A lone histidine, in the last turn of a helix, stands out in this glutamate-rich site on threonine dehydratase from Bacillaceae. The binder is an antibody Fv. Every structure and every binding effect described here is a computed prediction, not a measurement.

Target: MEFELKNKNGAIPCLVVADYDNGRFMIREEDTSGEIFNDPTTMLSWIEKNWNSKDFEDEMLYSKMVASLEQIAHEEST

Starting binder: VH: QVQLQESGPGLVAPSQSLSITCTVSGFSLTNNFVNWVRQPPGKGLEWLGMILISGTAKYNSALKSRLSISKDNSKSQVFLKMNSLHTDDTARYYCARERLLYLDYWGQGTTVTVSS VL: DIVLTQSPASLSASVGETVTITCRASGNLNDVLAWYQQKQGKSPQLLVYYASTLADGVPSRFSGSGSGTQYSLKINSLQPDDFGSYYCQHIAKGTLTFGGGTKLEIK

Backbone model:
Amino acid sequence: MEFELKNKNGAIPCLVVADYDNGRFMIREEDTSGEIFNDPTTMLSWIEKNWNSKDFEDEMLYSKMVASLEQIAHEEST
Amino acid sequence: QVQLQESGPGLVAPSQSLSITCTVSGFSLTNNFVNWVRQPPGKGLEWLGMILISGTAKYNSALKSRLSISKDNSKSQVFLKMNSLHTDDTARYYCARERLLYLDYWGQGTTVTVSS
Amino acid sequence: DIVLTQSPASLSASVGETVTITCRASGNLNDVLAWYQQKQGKSPQLLVYYASTLADGVPSRFSGSGSGTQYSLKINSLQPDDFGSYYCQHIAKGTLTFGGGTKLEIK
């Protein structure tokens, strides 16, 4: 999955990428800084601690991003 | 306002099937996950399973052969079915919304007694 | 699958005391751990998530801590309303696990 989310105060969109097949889990923030994660569960935890949906222009898109990432986290085999 | 409410049969005979409906309001099943949890009298919480936004279900491996979880997004309902009931299945049955890997809202629960 | 072991299984304490409940995991939880309170005859309620973050409306006398395989819930200055059962919880890869619970009783 890939989502672009416009922060109300940012010049460029934040990017959320979760690609299980290639092991690529990353966030690029509005200041171009990035975070890399080993799995979608730790990525969800980081988003919950560091982001607030109200800071984004499209809260419904934010909710869809979170739901999609959580779906990926639950579809992983043990 | 987020709410979940379980509706079940109350009393069921052994070897029969249990069907419980969870009716939700204040959120959409297309973007939210729902889990089923039971609690036998005087005992702890036991996870039964969950329904994903895709409609795929996950189950407690010890109970998987007897469980079926499904949903109807348009009716805002989640369904639990358990076959081949034993008296040990007597419990309070809860549905709970999962948000960001935690169960933030719970129903009141419904008591199911399995007895002749 | 992850196994969560809570201790103690039961605990008696007086109003005003401070208590600590522990949850030990069979593997690293990466702070994906929640605590729930269940008062007698009521549904469980979320107290703590991500090991240490208080849920909305939870009094600050509750606190969660820990990392890796060992986590704790601390209740400062026990109130009459705090008696009941407490459960830890982890979820990973579509499998949810509860600890066995801790019953907190008034002394």
């Amino acid at each position: 999955m890939e989502f672009e989310l416009k922060n109300k105060n940012g010049a460029i969109p934040c990017l959320v990428v979760a690609d299980y097949d290639n092991g690529r889990f990353m966030i690029r923030e509005e200041d171009t800084s990035g975070e890399i994660f080993n799995d979608p569960t730790t990525m969800l935890s980081w988003i919950e601690k560091n982001w607030n949906s109200k800071d984004f222009e499209d809260e419904m898109l934010y909710s869809k991003m979170v739901a999609s990432l959580e779906q990926i986290a639950h579809e992983e085999s043990t | 306002q987020v709410q979940l409410q379980e509706s079940g049969p109350g009393l069921v005979a052994p070897s029969q099937s249990l069907s419980i409906t969870c009716t939700v309001s204040g959120f959409s099943l297309t973007n939210n996950f729902v889990n089923w949890v039971r609690q036998p009298p005087g005992k702890g919480l036991e996870w039964l399973g969950m329904i994903l936004i895709s409609g795929t279900a996950k189950y407690n491996s010890a109970l998987k052969s007897r469980l079926s979880i499904s949903k109807d997004n348009s009716k805002s309902q989640v369904f639990l079915k358990m076959n081949s009931l034993h008296t040990d299945d007597t419990a309070r049955y809860y549905c709970a919304r999962e948000r960001l890997l935690y169960l933030d809202y719970w129903g009141q629960g419904t008591t199911v007694t399995v007895s002749s | 699958d992850i196994v969560l072991t809570q201790s103690p299984a039961s605990l008696s304490a007086s109003v005003g005391e401070t208590v600590t409940i522990t949850c030990r995991a069979s593997g690293n939880l990466n702070d994906v751990l929640a605590w729930y309170q269940q008062k007698q005859g009521k549904s469980p309620q979320l107290l703590v998530y991500y090991a240490s973050t208080l849920a909305d409306g939870v009094p600050s006398r509750f606190s969660g801590s820990g990392s890796g395989t060992q986590y704790s819930l601390k209740i400062n200055s026990l109130q009459p309303d705090d008696f009941g059962s407490y459960y830890c919880q982890h979820i990973a890869k579509g499998t949810l696990t509860f600890g066995g619970g801790t019953k907190l009783e008034i002394k």

Binder residues carry the prefix H: (heavy chain) or L: (light chain) and are numbered sequentially along each chain, not by an antibody scheme. Target residues, such as that histidine, H74, have no prefix. Each trial mutates the parent, the best design so far.

## Trial 1

H:K58 in CDR-H2 hydrogen-bonds to the backbone of H74, and framework residue L:Y49 rests against E48. How should the variant with H:K58M and L:Y49H rank against the parent?

Prediction: Far below it, with no reliable placement on the target. Methionine cannot donate lysine's hydrogen bond and histidine is smaller than tyrosine, so either change could matter.

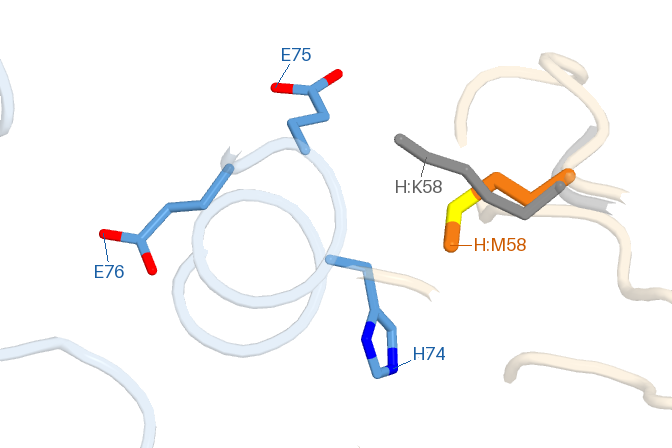
H:K58M, overlaid on the parent's pose near H74, E75 and E76, with the old side chain gray, the new one orange and target residues blue. Here and below, any dashes link polar atoms that lie close in one sampled model; some don't hold up in repeat predictions, and the text doesn't count them.

## Trial 2

L:D31 in CDR-L1 grazes K49. L:K93 in CDR-L3 lies against E76 and T78 and hydrogen-bonds to the S77 backbone. How do L:D31N and L:K93R alter the interaction?

Prediction: It is greatly diminished, and the binding mode becomes uncertain. Removing a negative charge near K49 may contribute, but the contacts do not explain so large a loss.

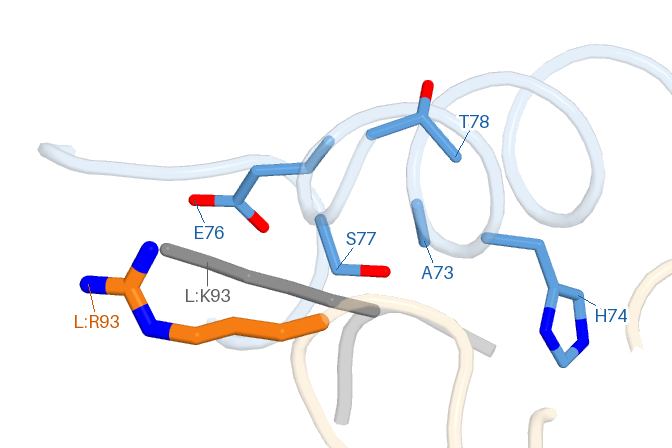
L:K93R beside H74, E76, S77 and T78.

## Trial 3

L:N30 in CDR-L1 contacts T42, while L:Y50 in CDR-L2 covers S45, E48 and K49. Do L:N30Y and L:Y50N raise, lower or preserve binding?

Prediction: They lower it sharply, leaving no dependable pose. Asparagine may be too short to cover that helix face, or the new tyrosine may crowd T42.

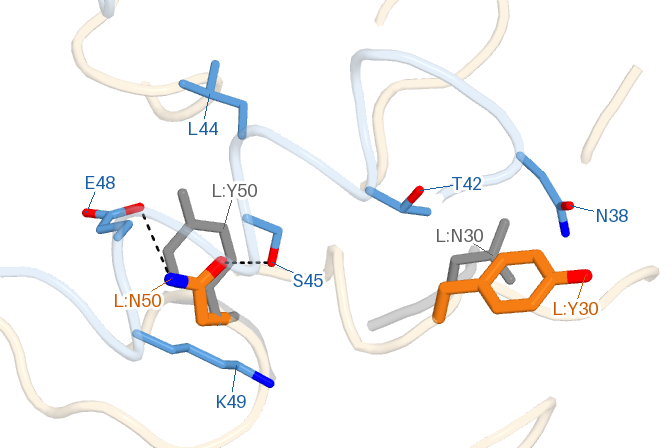
L:Y50N and L:N30Y with T42, S45, E48 and K49.

## Trial 4

H:E98 in CDR-H3 touches and hydrogen-bonds to H74, but sits near the like charge of E70. L:N30 contacts T42. Are H:E98G and L:N30S likely to hurt the interaction?

Prediction: Yes, badly, and the complex cannot be modelled with confidence. Glycine removes the charge repulsion, but it also gives up the bond to H74 and may loosen the loop.

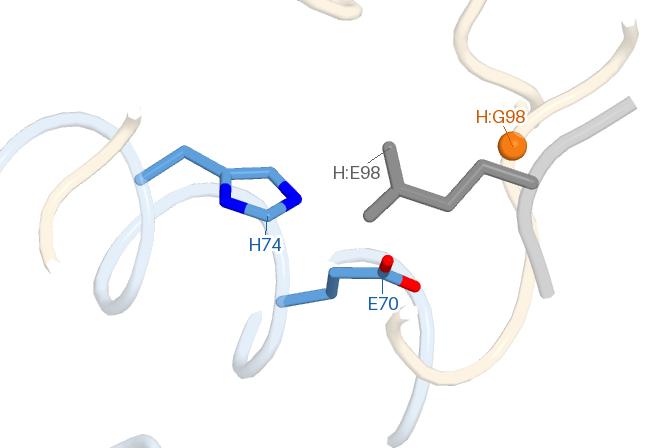
H:E98G next to E70 and H74.

## Trial 5

H:I53 in CDR-H2 contacts A67 and Q71, and its backbone hydrogen-bonds to Q71. H:E98 bonds to H74. Where should H:I53V with H:E98M rank?

Prediction: Far below the parent, with no settled pose. Methionine, like glycine, cannot replace the glutamate's hydrogen bond. That suggests the bond matters, although neither mutation at H:E98 is tested alone.

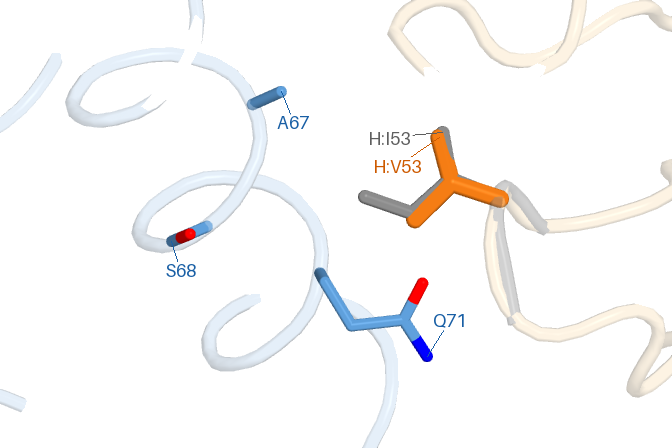
H:I53V, overlaid on the parent's pose near A67, S68 and Q71.

## Trial 6

L:Y50 covers S45, E48 and K49, and the backbone of L:G94 in CDR-L3 hydrogen-bonds to H74. What do L:Y50M and L:G94E do to the interaction?

Prediction: They greatly diminish it, and no trustworthy pose emerges. Methionine offers little to a polar patch, while glutamate adds bulk and negative charge where the loop closely approaches an acidic target.

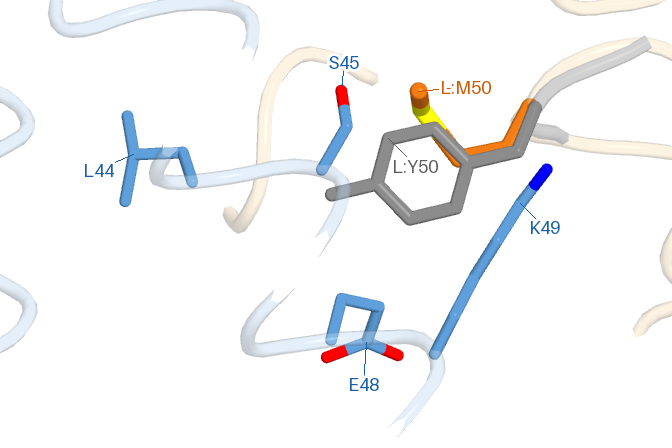
L:Y50M, overlaid on the parent's pose near S45, E48 and K49.

## Trial 7

H:N31 in CDR-H1 only brushes S63, K64 and A67. H:L52 in CDR-H2 lies against Q71 and H74. Is binding raised, lowered or preserved by H:N31F and H:L52G?

Prediction: Lowered a great deal, with the binder's position unresolved. Glycine probably strips nonpolar cover from Q71 and H74, and phenylalanine may be too large for its spot.

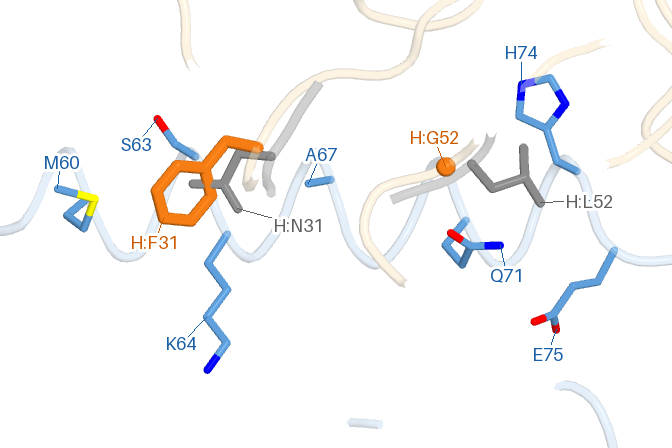
H:N31F and H:L52G with S63, K64, A67, Q71 and H74.

## Trial 8

H:R99 in CDR-H3 makes glancing contact with E70, and L:Y50 covers S45, E48 and K49. Would H:R99M and L:Y50N harm the interaction?

Prediction: Yes, severely, and the pose is unreliable. Both variants carrying L:Y50N fare poorly, which casts suspicion on it, but losing a positive charge near E70 could also be costly.

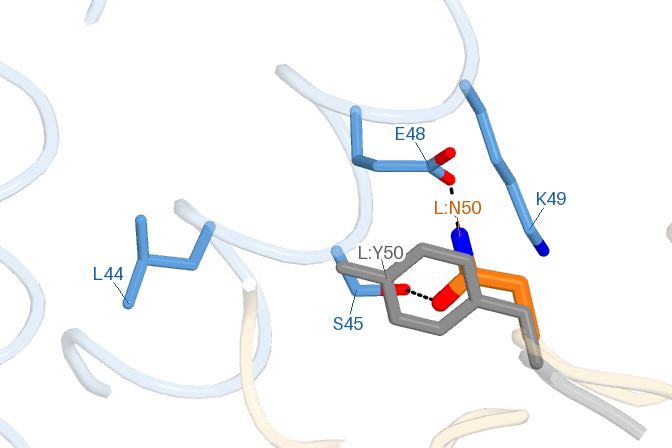
L:Y50N facing S45, E48 and K49.

## Trial 9

H:N31 sits at the fringe of S63, K64 and A67, and L:Y50 lies over S45, E48 and K49. How should H:N31V with L:Y50R rank?

Prediction: Above the parent, so both mutations are carried forward. H:V31 settles against K64 and A67. L:R50 forms a salt bridge with E48 and keeps contact with K49, though H:L101 loses touch with T41. Arginine supplies a charge that asparagine and methionine lack, and compact valine plausibly suits the surface around A67. Either or both may account for the gain.

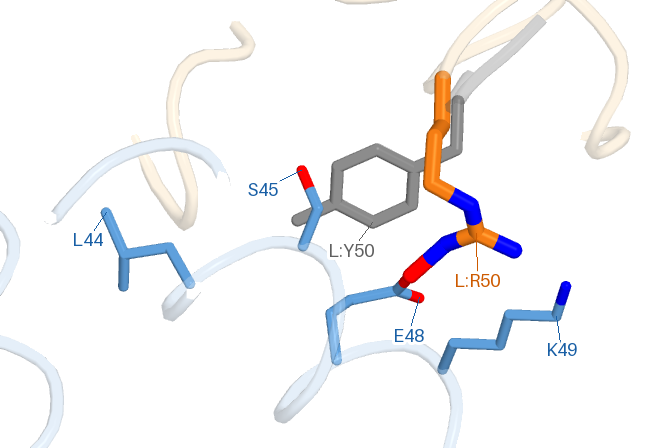
L:Y50R facing S45, E48 and K49.

## Trial 10

H:S54 in CDR-H2 hydrogen-bonds to Q71 through both backbone and side chain, and H:K58 bonds to the H74 backbone. How do H:S54H and H:K58Q change the interaction?

Prediction: It is greatly diminished. H:H54 touches Q71 and keeps the backbone bond but loses the side-chain one, while H:Q58 still bonds to H74. Elsewhere, H:F33 loses contact with H74 and L:K93 with E76, and L:V32 gains T41. The bulkier histidine may shift the binder, or the lysine's charge may be missed.

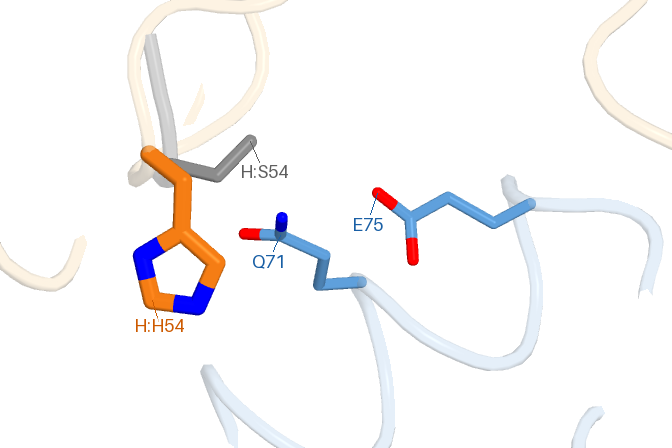
H:S54H beside Q71 and E75.

## Trial 11

Neither H:Y102 in CDR-H3 nor L:L96 in CDR-L3 touches the target consistently. Do H:Y102K and L:L96V raise, lower or preserve binding?

Prediction: They raise it, and both join the parent. H:K102 forms a salt bridge with E48, while L:V96 stays out of contact. H:L101 regains T41, L:R50 reaches S45 and the L:G94 backbone bonds to H74 again, although H:E98 and L:I91 pack less closely against H74. The new charge pair is the likeliest cause, but an indirect effect of valine remains possible.

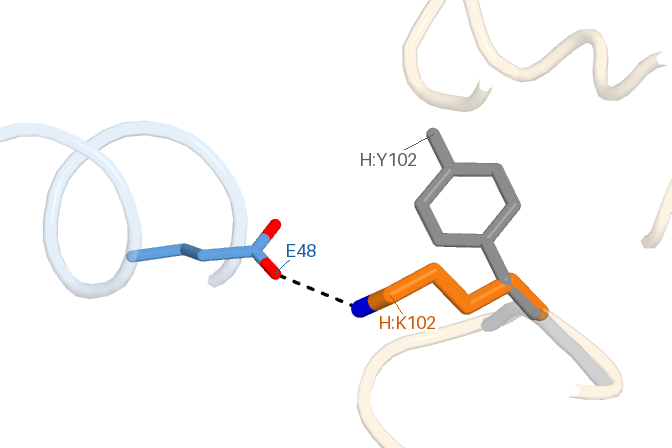
H:Y102K with E48.

## Trial 12

H:V31 now rests against S63, K64 and A67. H:L100 in CDR-H3 contacts E48 and V66, and its backbone hydrogen-bonds to E70. Are H:V31E and H:L100S likely to hurt?

Prediction: Yes, binding is weaker. H:E31 only skims K64 and A67. H:S100 keeps the backbone bond and hydrogen-bonds to E48, but leaves V66. Nearby contacts with A67, Q71 and T41 also fade. New polar links, including a salt bridge from L:D31 to K49, apparently cannot repay the lost nonpolar packing.

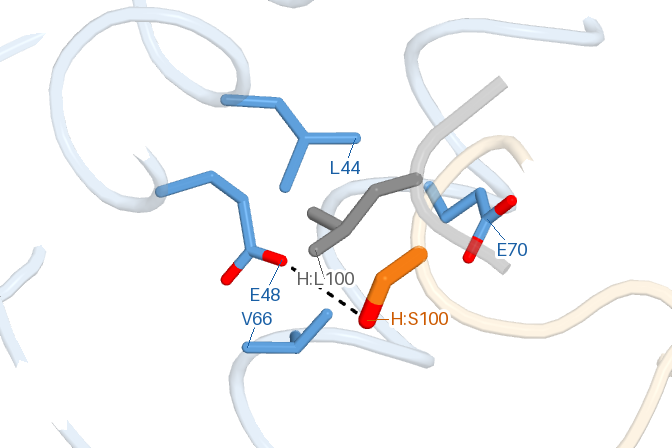
H:L100S among L44, E48, V66 and E70.

## Trial 13

H:F33 in CDR-H1 spans A67, E70, Q71 and H74. H:L101 in CDR-H3 contacts T41, L44 and E70, with a backbone hydrogen bond to E70. Where should H:F33Y with H:L101S rank?

Prediction: Far below the parent. H:Y33 keeps the ring's contacts and adds hydrogen bonds to the A67 and Q71 backbone. H:S101 loses T41, L44 and the bond to E70, which it now scarcely reaches. Losing the leucine is the more probable cause.

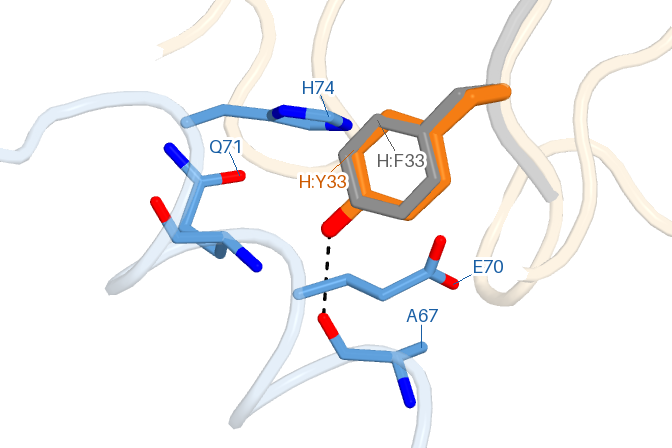
H:F33Y against A67, E70, Q71 and H74.

## Trial 14

H:M50 in CDR-H2 lies against H74, and H:L100 contacts E48 and V66 while bonding to E70. How do H:M50T and H:L100H alter the interaction?

Prediction: It is diminished. H:H100 keeps leucine's contacts and adds a hydrogen bond to the L44 backbone, but H:T50 hardly reaches H74. H:K58 gains E75, while L:G94 loses its bond to H74 and both H:V31 and H:F33 leave A67. A looser hold on H74, or a polar ring in a largely nonpolar spot, could explain the decline.

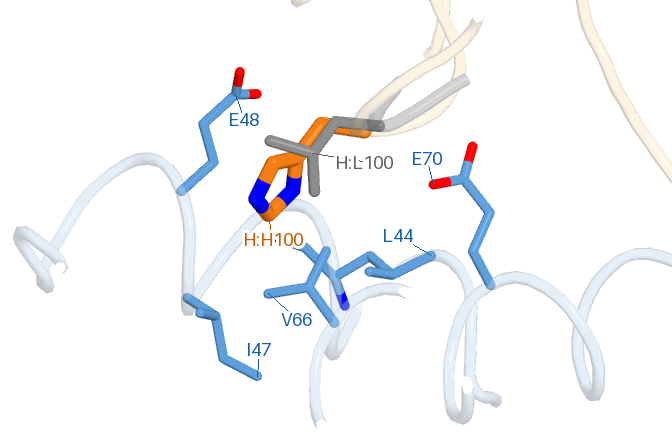
H:L100H among L44, I47, E48, V66 and E70.

## Trial 15

H:I53 contacts A67 and Q71, with a backbone bond to Q71, and H:L100 sits against E48 and V66. Do H:I53S and H:L100F raise, lower or preserve binding?

Prediction: They roughly preserve it, and the parent stays. H:F100 keeps leucine's contacts and extends to L44 and I47. H:S53 nearly loses A67 and Q71, the backbone bonds from CDR-H2 to Q71 disappear, and H:V31 trades A67 for M60. A gain at one position may be cancelling a loss at the other.

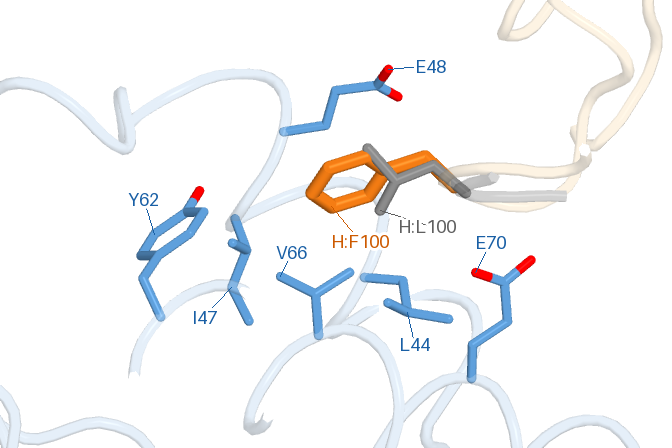
H:L100F with L44, I47, E48, Y62, V66 and E70.

## Trial 16

H:I53 touches A67 and Q71, and both it and H:S54 hydrogen-bond to Q71. Would H:I53V and H:S54D hurt the interaction?

Prediction: No, it stays about the same, and neither is kept. H:V53 loses A67 but holds Q71. H:D54 retains serine's hydrogen bonds and packs against Q71, though it lies near the like charge of E75. Keeping the bonds to Q71 seems sufficient here. Valine's tolerance also points toward H:E98M in trial 5, although that parent differed.

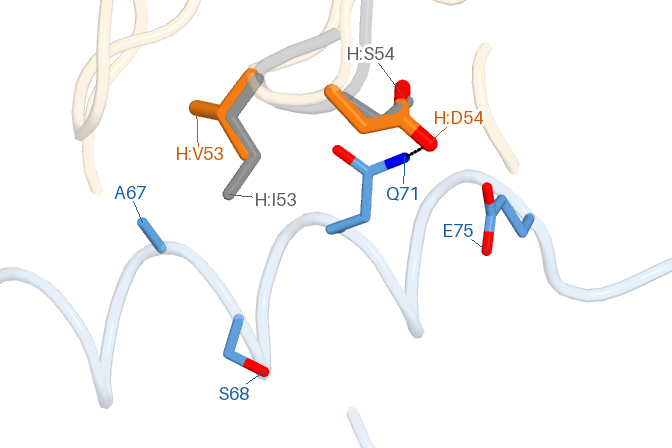
H:I53V and H:S54D near A67, Q71 and E75.

## Trial 17

H:L100 contacts E48 and V66 and bonds to E70, while L:K93 now rests only against E76. How should H:L100F with L:K93R rank?

Prediction: Above the parent, and both are kept. H:F100 again adds L44 and I47 while retaining the backbone bond. L:R93 only brushes A73, H74 and E76 through T78. Fuller nonpolar packing by phenylalanine, this time with H:I53 intact, is the likelier explanation, though no variant isolates it. The result also suggests that L:K93R alone does not explain trial 2.

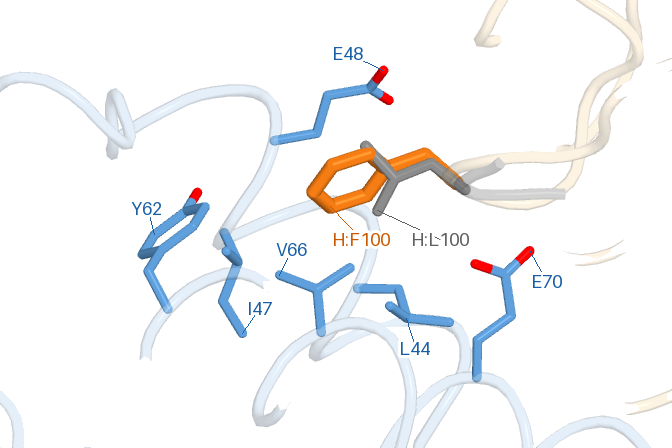
H:L100F among L44, I47, E48, Y62, V66 and E70.

## What the target wants

The best design is that of trial 17. It carries H:N31V, H:L100F, H:Y102K, L:Y50R, L:K93R and L:L96V, has a confidently modelled interface, and is predicted to bind far better than the starting antibody.

Final binder: VH: QVQLQESGPGLVAPSQSLSITCTVSGFSLTVNFVNWVRQPPGKGLEWLGMILISGTAKYNSALKSRLSISKDNSKSQVFLKMNSLHTDDTARYYCARERFLKLDYWGQGTTVTVSS VL: DIVLTQSPASLSASVGETVTITCRASGNLNDVLAWYQQKQGKSPQLLVYRASTLADGVPSRFSGSGSGTQYSLKINSLQPDDFGSYYCQHIARGTVTFGGGTKLEIK

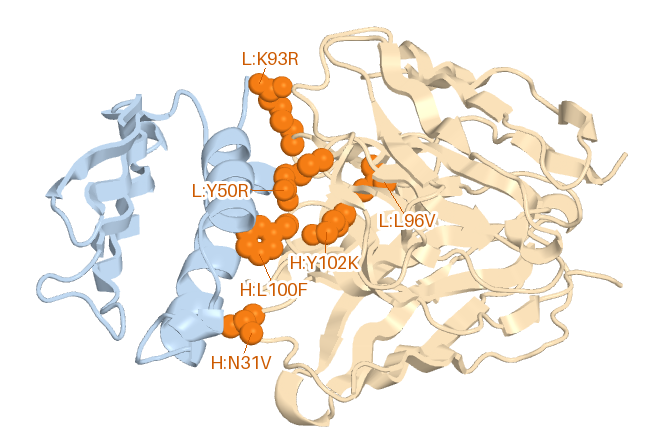
The final complex, with the target pale blue, the binder pale orange and side chains that differ from the start as orange spheres.

Because mutations come in pairs, the preferences at single positions are inferences. The predictions favor positive side chains around E48, supplied by L:R50 and H:K102, with L:Y49 alongside. They favor large nonpolar residues in CDR-H3: H:F100 against L44, I47 and V66, and H:L101 against T41 and L44, each with its backbone bonded to E70.

Along the helix from S63 to H74, they favor compact, nonpolar H:V31, an aromatic ring at H:F33, and isoleucine or valine at position 53 of the heavy chain. A small hydrogen-bonding neighbor, H:S54 or aspartate, completes the hold on Q71. H74 is best left enclosed by H:M50 and H:L52 and hydrogen-bonded by H:E98 and L:G94.

The predictions argue against shrinking the side chains around H74, removing H:E98 merely to relieve its repulsion with E70, or replacing H:K58 or L:G94. Above all, they disfavor exchanging nonpolar packing for polar groups, since several variants gain hydrogen bonds and still rank below their parent.